Fitting a minibinder to an MscS C-terminal domain

A surface that mixes oily side chains, charged groups and exposed backbone poses a chemical problem: a binder must displace water from it while giving any buried polar atoms new partners. The site here is such a mixture, formed from strand, helix and loops. It belongs to a mechanosensitive ion channel MscS C-terminal domain-containing protein from the Bacteroidota/Chlorobiota group.

Target sequence: MLPEQRIRVELEIGVAYGIDLERATALLMEIIQKSDRVVPEPTPEVNVASLGDNAVVLQVLVWIDAPRGKRAVRDVIYRRALTRFAKADIEIPFPQRVVQMTDGTQSREE

Starting minibinder, 78 residues: MDLSIEELRRIQRLIRELKRRFSGKARNNLDVIDAELEKIIRKKEAGEDAEKIARIQAGLLDFMYQVYNMYLKKYFSQ

In silico complex, binder last:
Amino acid sequence: MLPEQRIRVELEIGVAYGIDLERATALLMEIIQKSDRVVPEPTPEVNVASLGDNAVVLQVLVWIDAPRGKRAVRDVIYRRALTRFAKADIEIPFPQRVVQMTDGTQSREE
Amino acid sequence: MDLSIEELRRIQRLIRELKRRFSGKARNNLDVIDAELEKIIRKKEAGEDAEKIARIQAGLLDFMYQVYNMYLKKYFSQ
Repeated sequence: MLPEQRIRVELEIGVAYGIDLERATALLMEIIQKSDRVVPEPTPEVNVASLGDNAVVLQVLVWIDAPRGKRAVRDVIYRRALTRFAKADIEIPFPQRVVQMTDGTQSREE
Repeated sequence: MDLSIEELRRIQRLIRELKRRFSGKARNNLDVIDAELEKIIRKKEAGEDAEKIARIQAGLLDFMYQVYNMYLKKYFSQ
């Protein structure tokens, strides 16, 4: 089989320092393997991309054969990762928002 | 934990030598360690916030330990 209309889909997921990265990686690979839209070649990757101020940044690379669908695939993988990581007690630090350089009520948004 | 620039450079050199012996995911993670060491060194040289740097150093050491356990340990056992 030749992958003719492969489109690379990339997403990043932050996880807390000190968590079991091997387990986090394995869970992400399971999510990917159950994703109908992800093609098996090129082989999906889960890598540590960088170390951020408050999180280890994991990069997920997958390929799809639909010319449109990158956003939907990213959303599904991310949502499933949130669920699976929560069940496995793998903390995903939420982006911190420093709200309010303005007068008035402080608010938080994600 | 607060490693000096000299100590960080020594560790970086060992990482660079070590990664020559591996490929695939092990090597990729050692490449990340190398790059993160360089970033920490540059932050220390620039005089950036010492508490922030120390926190990142601790995270890097934890990551190095996990890479060792995941990919390297069996090559150095016994």

All structures and outcomes here are computed predictions, not measurements. Each mutant is made from the working design, the best so far, and compared with it. Residues belong to the binder unless marked as the target's.

Problem: What follows from V to I at position 32, in helix 2?

Solution: The mutant is predicted to bind better and becomes the working design. The starting binder has no reliable placement, whereas I32 now rests against target V48, A49 and L51. The extra carbon probably fills space along this largely nonpolar strand.

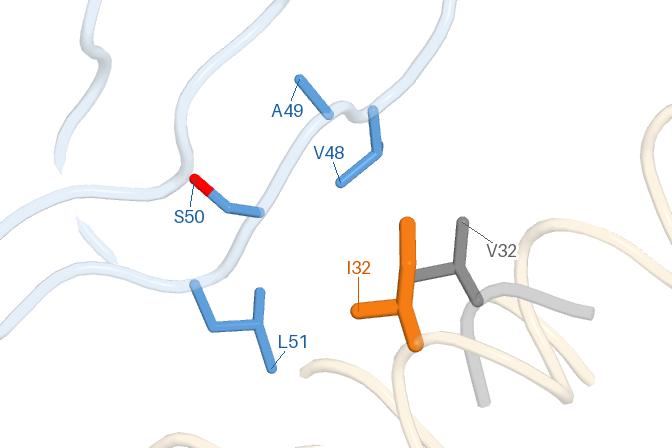
V to I at position 32, with the old side chain gray, the new one orange and target V48, A49, S50 and L51 blue. These views use one predicted model apiece and draw its polar contacts as dashes; the text counts only contacts that most of the models share.

Problem: How does M to L at position 70, in helix 3, fare?

Solution: It ranks far lower, so M70 stays. Methionine lies against target E22, and with leucine the binder's placement becomes uncertain. A shorter, branched chain may be unable to follow the same surface.

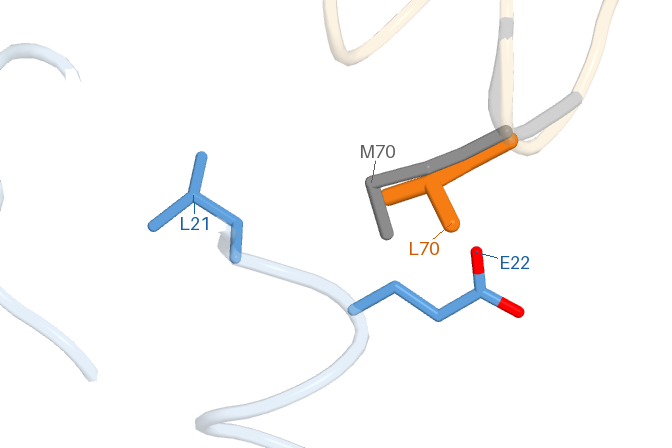
M to L at position 70, beside target L21 and E22.

Problem: What about K to R at position 19, in helix 1, with I to L at position 56, in helix 3?

Solution: Predicted binding is improved, and both mutations are kept. Position 19 has no consistent target contact in either form, but L56 reaches target D53, which I56 does not. Leucine's different branching may explain the gain, though neither mutation is tested alone.

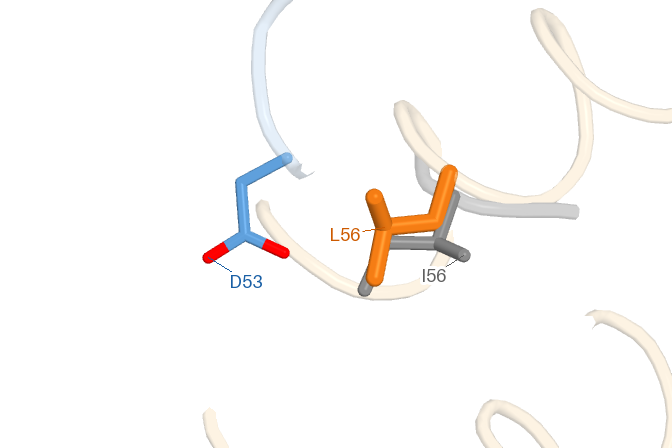
I to L at position 56, with target D53.

Problem: What happens with D to E at position 62 and F to T at position 63, both in helix 3?

Solution: The modelled interface deteriorates sharply, and both are dropped. D62 hydrogen-bonds to the backbone of target G18, while F63 nestles against target L21, V48 and L51. The mutant cannot be placed reliably. A longer acid could misalign the bond, and threonine could leave the oily patch uncovered.

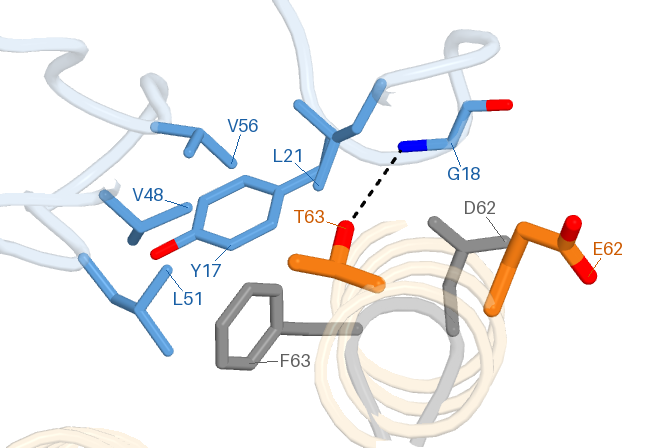
D to E at position 62 and F to T at position 63, near target G18, L21, V48 and L51.

Problem: And I to F at position 32, with D to M at position 62?

Solution: This pair ranks far lower and is discarded. I32's packing against target V48 and L51 and D62's bond to target G18 give way to an uncertain arrangement. The ring may be too bulky, and methionine cannot replace a carboxylate's hydrogen bonding.

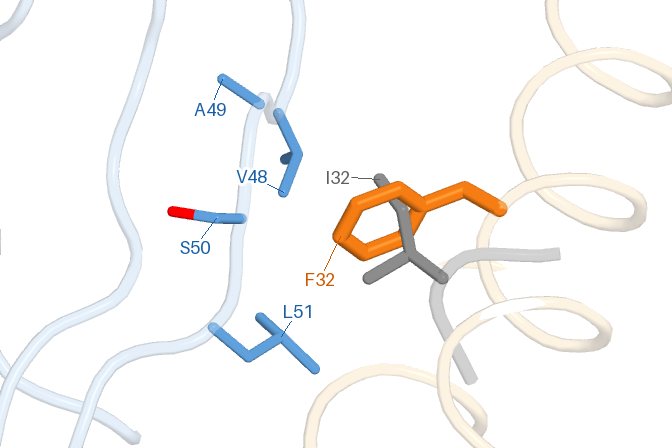
I to F at position 32, beside target V48 through L51.

Problem: What does K to M at position 43, in helix 2, do?

Solution: Predicted binding is essentially unchanged, and K43 remains. Neither side chain consistently meets the target, which may be why removing the charge matters little here.

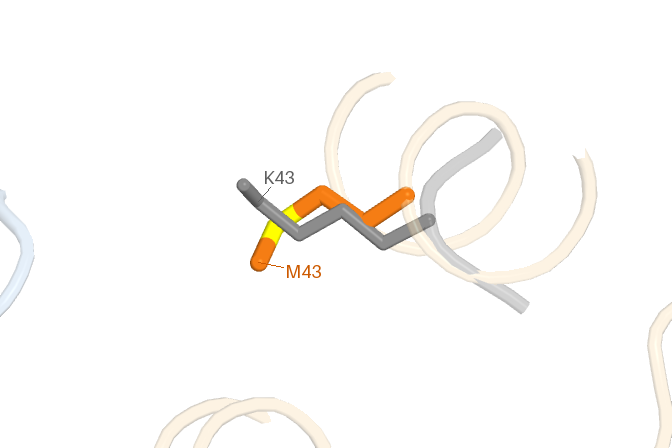
K to M at position 43, with no target residue close enough to draw.

Problem: How does E to I at position 36, in helix 2, compare?

Solution: Predicted binding is greatly reduced, and the mutation is rejected. E36 leans on target L51, but with isoleucine there is no dependable binding geometry. Although an oily residue seems a natural partner for leucine, branching near the backbone may crowd this spot.

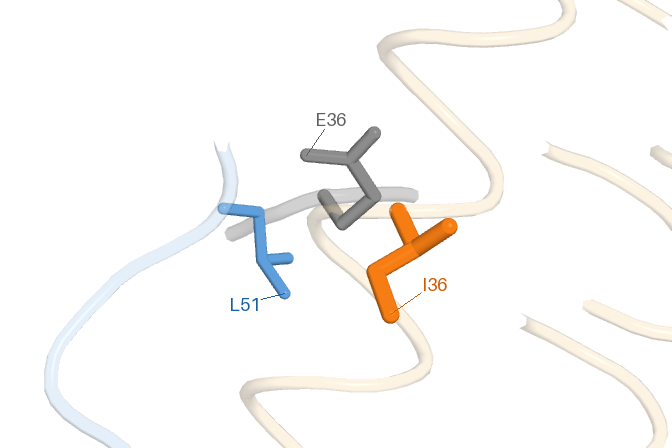
E to I at position 36, next to target L51.

Problem: What follows from E to S at position 36?

Solution: The modelled interface improves, and S36 joins the working design. Serine still touches target L51, while I32 gains contact with target S50 and K43 forms a salt bridge to target D53. The smaller side chain plausibly lets helix 2 settle more closely.

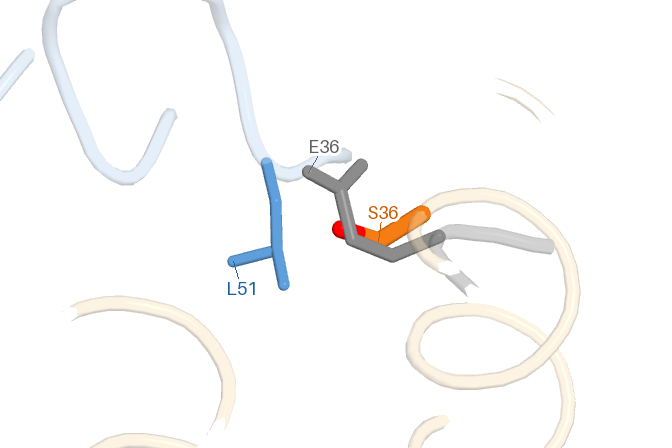
E to S at position 36, next to target L51.

Problem: What about I to V at position 32, with F to E at position 63?

Solution: The mutant is predicted to bind far worse and is set aside. I32 covers target V48 through L51, and F63 meets target L21, V48 and L51. Without them, no convincing complex emerges. Valine undoes an earlier gain, and glutamate would put charge against oily side chains, so both may contribute.

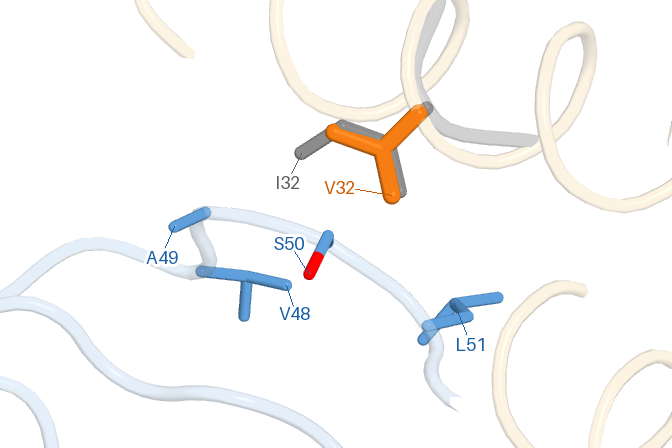
I to V at position 32, overlaid on the earlier design's pose beside target V48 through L51.

Problem: How do K to H at position 43 and G to V at position 59, in helix 3, fare together?

Solution: They rank far lower, and neither is kept. Beforehand, K43 pairs with target D53 and G59 grazes target Y17; afterwards, the binder's position is unresolved. Valine may need room that glycine does not, and mostly neutral histidine is a poor salt-bridge partner.

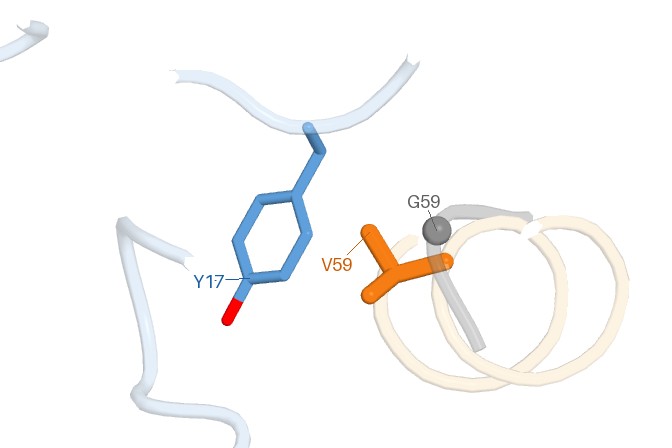
G to V at position 59, near target Y17.

Problem: What does I to Y at position 32 do?

Solution: Predicted binding is sharply reduced, so I32 stays. Its fit along target V48 through L51 is replaced by no reliable arrangement. As this mutation comes alone, it supports the suspicion that an aromatic ring is too large here.

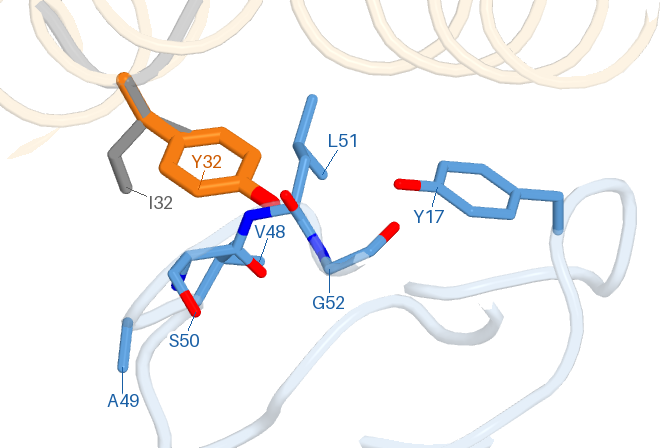
I to Y at position 32, overlaid on the earlier design's pose near target Y17 and V48 through G52.

Problem: And K to R at position 25, in helix 2, with F to L at position 63?

Solution: The mutant ranks far lower and is dropped. In the working design, K25 hydrogen-bonds to target N47 and F63 covers target L21, V48 and L51. The mutant has no trustworthy placement. Leucine may lack the ring's breadth, but arginine's larger head could also be responsible.

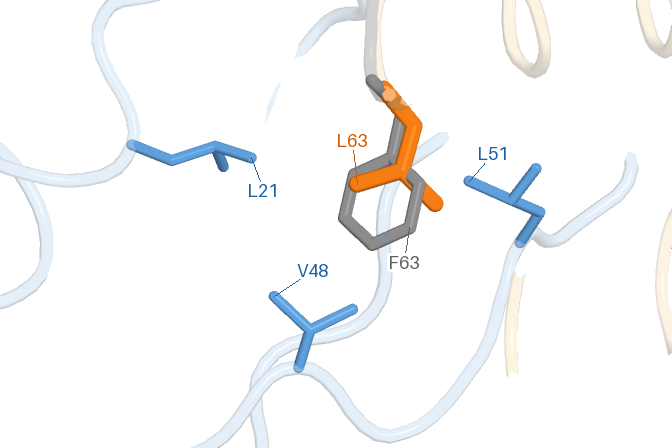
F to L at position 63, among target L21, V48 and L51.

Problem: What happens with S to Y at position 36 and M to Y at position 70?

Solution: The modelled interface deteriorates greatly, and both are rejected. The tyrosines preserve contact with target L51 and E22. Y36 adds a hydrogen bond to the backbone of target G52, Y70 one to target D20, and neighbouring Y71 one to target E22. However, I32 leaves target S50, K39 loses its bond to the backbone of target L51, and K43 loses its bridge to target D53. Added bulk may displace helix 2 at a cost the new bonds cannot repay.

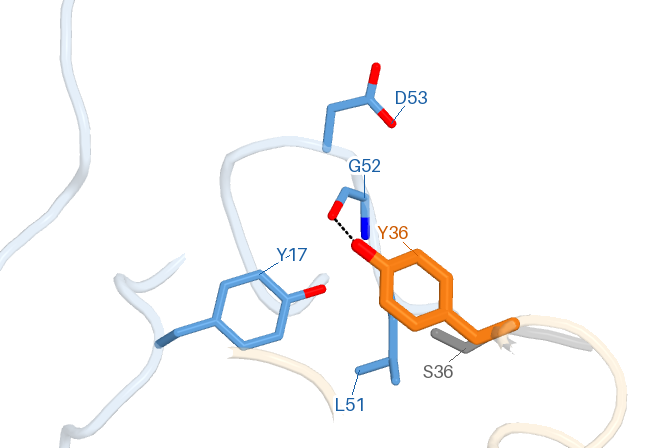
S to Y at position 36, with target Y17, L51, G52 and D53.

Problem: How do A to L at position 54 and L to F at position 61, both in helix 3, compare?

Solution: The mutant ranks higher, and both are carried forward. Neither position steadily touches the target before or after, and K43's salt bridge to target D53 disappears. The contacts do not explain this gain.

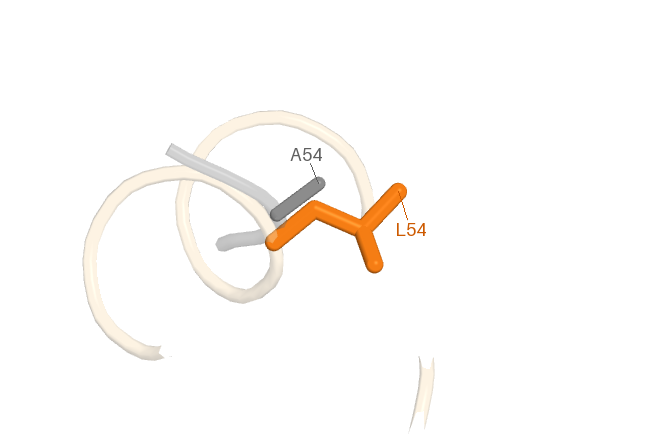
A to L at position 54, with no target residue within drawing range.

Problem: What follows from I to K at position 32?

Solution: The mutant is predicted to bind much worse, and isoleucine is retained. Packing along target V48 through L51 gives way to an uncertain placement, probably because burying a charge on this strand is costly.

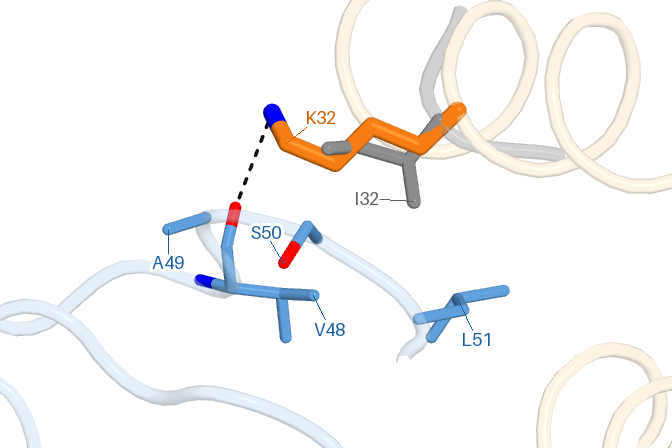
I to K at position 32, beside target V48 through L51.

Problem: What about A to K at position 58 and Y to K at position 65, both in helix 3?

Solution: Predicted binding is about the same, and neither is adopted. Old and new side chains alike lack lasting target contacts, so the added charges presumably stay in water.

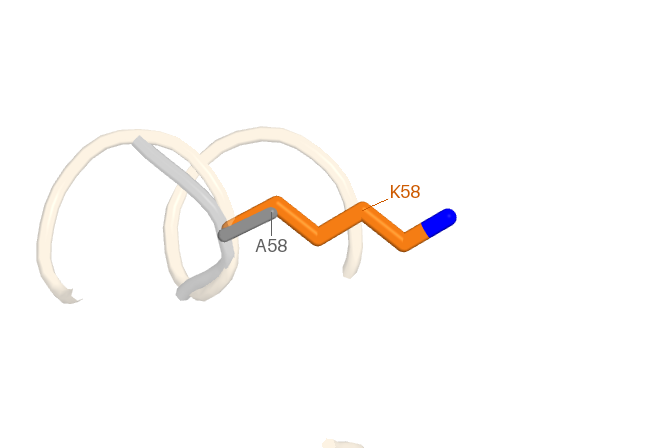
A to K at position 58, with no target residue near enough to show.

Problem: How does F to Y at position 22, in a loop, fare with K to R at position 43?

Solution: The pair ranks lower and is left behind. Position 22 makes no regular target contact either way, while R43 turns lysine's faint touch on target D53 into a salt bridge. These contacts do not account for the decline, but they show that an extra ion pair guarantees nothing.

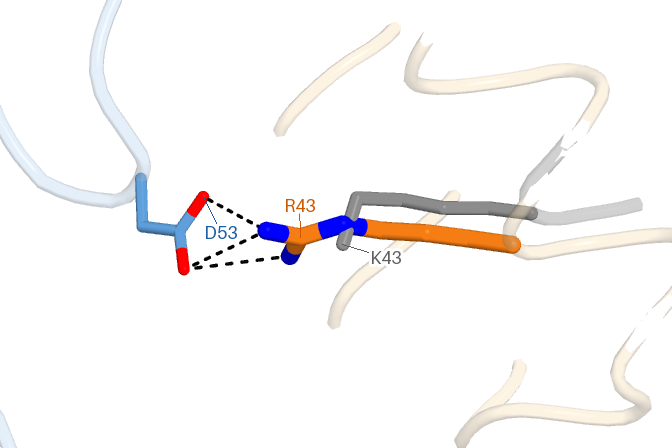
K to R at position 43, with target D53.

Problem: And K to H at position 25, with G to A at position 59?

Solution: Predicted binding is greatly reduced, and the working design stands. K25, by now hydrogen-bonded to the backbone of target V46, becomes a histidine that only brushes target E45, V46 and N47. A59 presses against target Y17, which glycine merely skims. Either the lost bond or a methyl group wedged into the interface could be responsible.

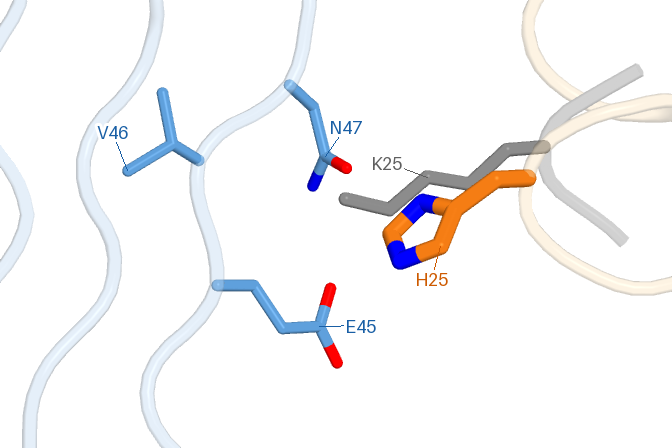
K to H at position 25, near target E45, V46 and N47.

Problem: What happens with N to D at position 29, in helix 2, and Q to N at position 66, in helix 3?

Solution: The mutant ranks far lower and is not kept. N29 lightly touches target V48, while Q66 hydrogen-bonds to the backbone of target I19 and L21 and lies against the latter. After the mutations, no dependable complex is modelled. Asparagine may be too short to reach, and aspartate brings charge near an oily residue.

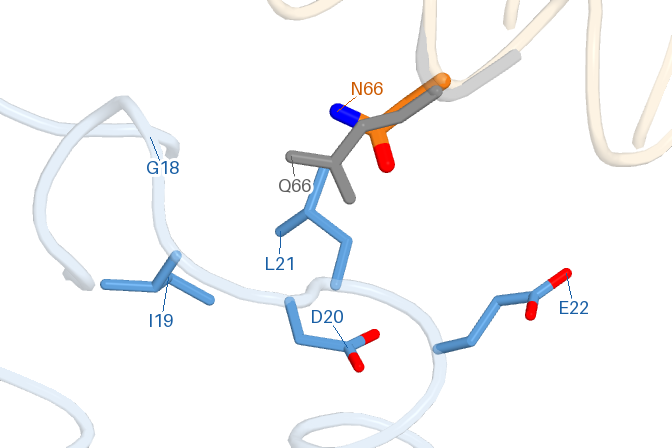
Q to N at position 66, beside target G18 through E22.

The best design overall carries R19, I32, S36, L54, L56 and F61. It ranks far higher than the start, and its interface is predicted with confidence.

Final sequence: MDLSIEELRRIQRLIRELRRRFSGKARNNLDIIDASLEKIIRKKEAGEDAEKILRLQAGLFDFMYQVYNMYLKKYFSQ

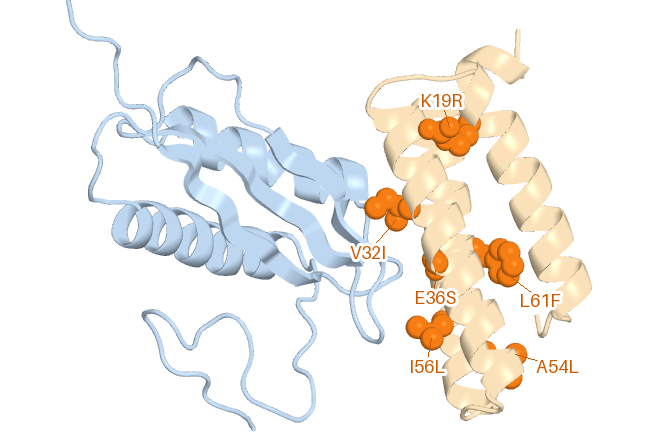
The final complex, with the target pale blue, the binder pale orange and side chains that differ from the start as orange spheres.

The predictions favor a closely fitted nonpolar centre. Position 32 does best with isoleucine on target V48 through L51; valine appears too small, aromatic rings too large and lysine too polar. Small serine suits position 36, beside target L51. F63 spans target L21, V48 and L51, and its ring seems worth keeping, although it is only ever replaced alongside another mutation.

Around that centre, the favored design bonds to the target's backbone: K25 to target V46, K39 to target L51, D62 to target G18, and Q66 to target I19 and L21. These positions appear to need polar side chains of matching reach. K39 and K52 form salt bridges with target D53, L56 rests against the same residue, and flexible M70 lies along target E22.

The predictions argue against isoleucine at position 36 and leucine at position 70. Paired mutations suggest, less firmly, avoiding anything larger than glycine at position 59, a shorter amide at position 66, and bulky residues that add hydrogen bonds at the expense of the close fit along the target's strand.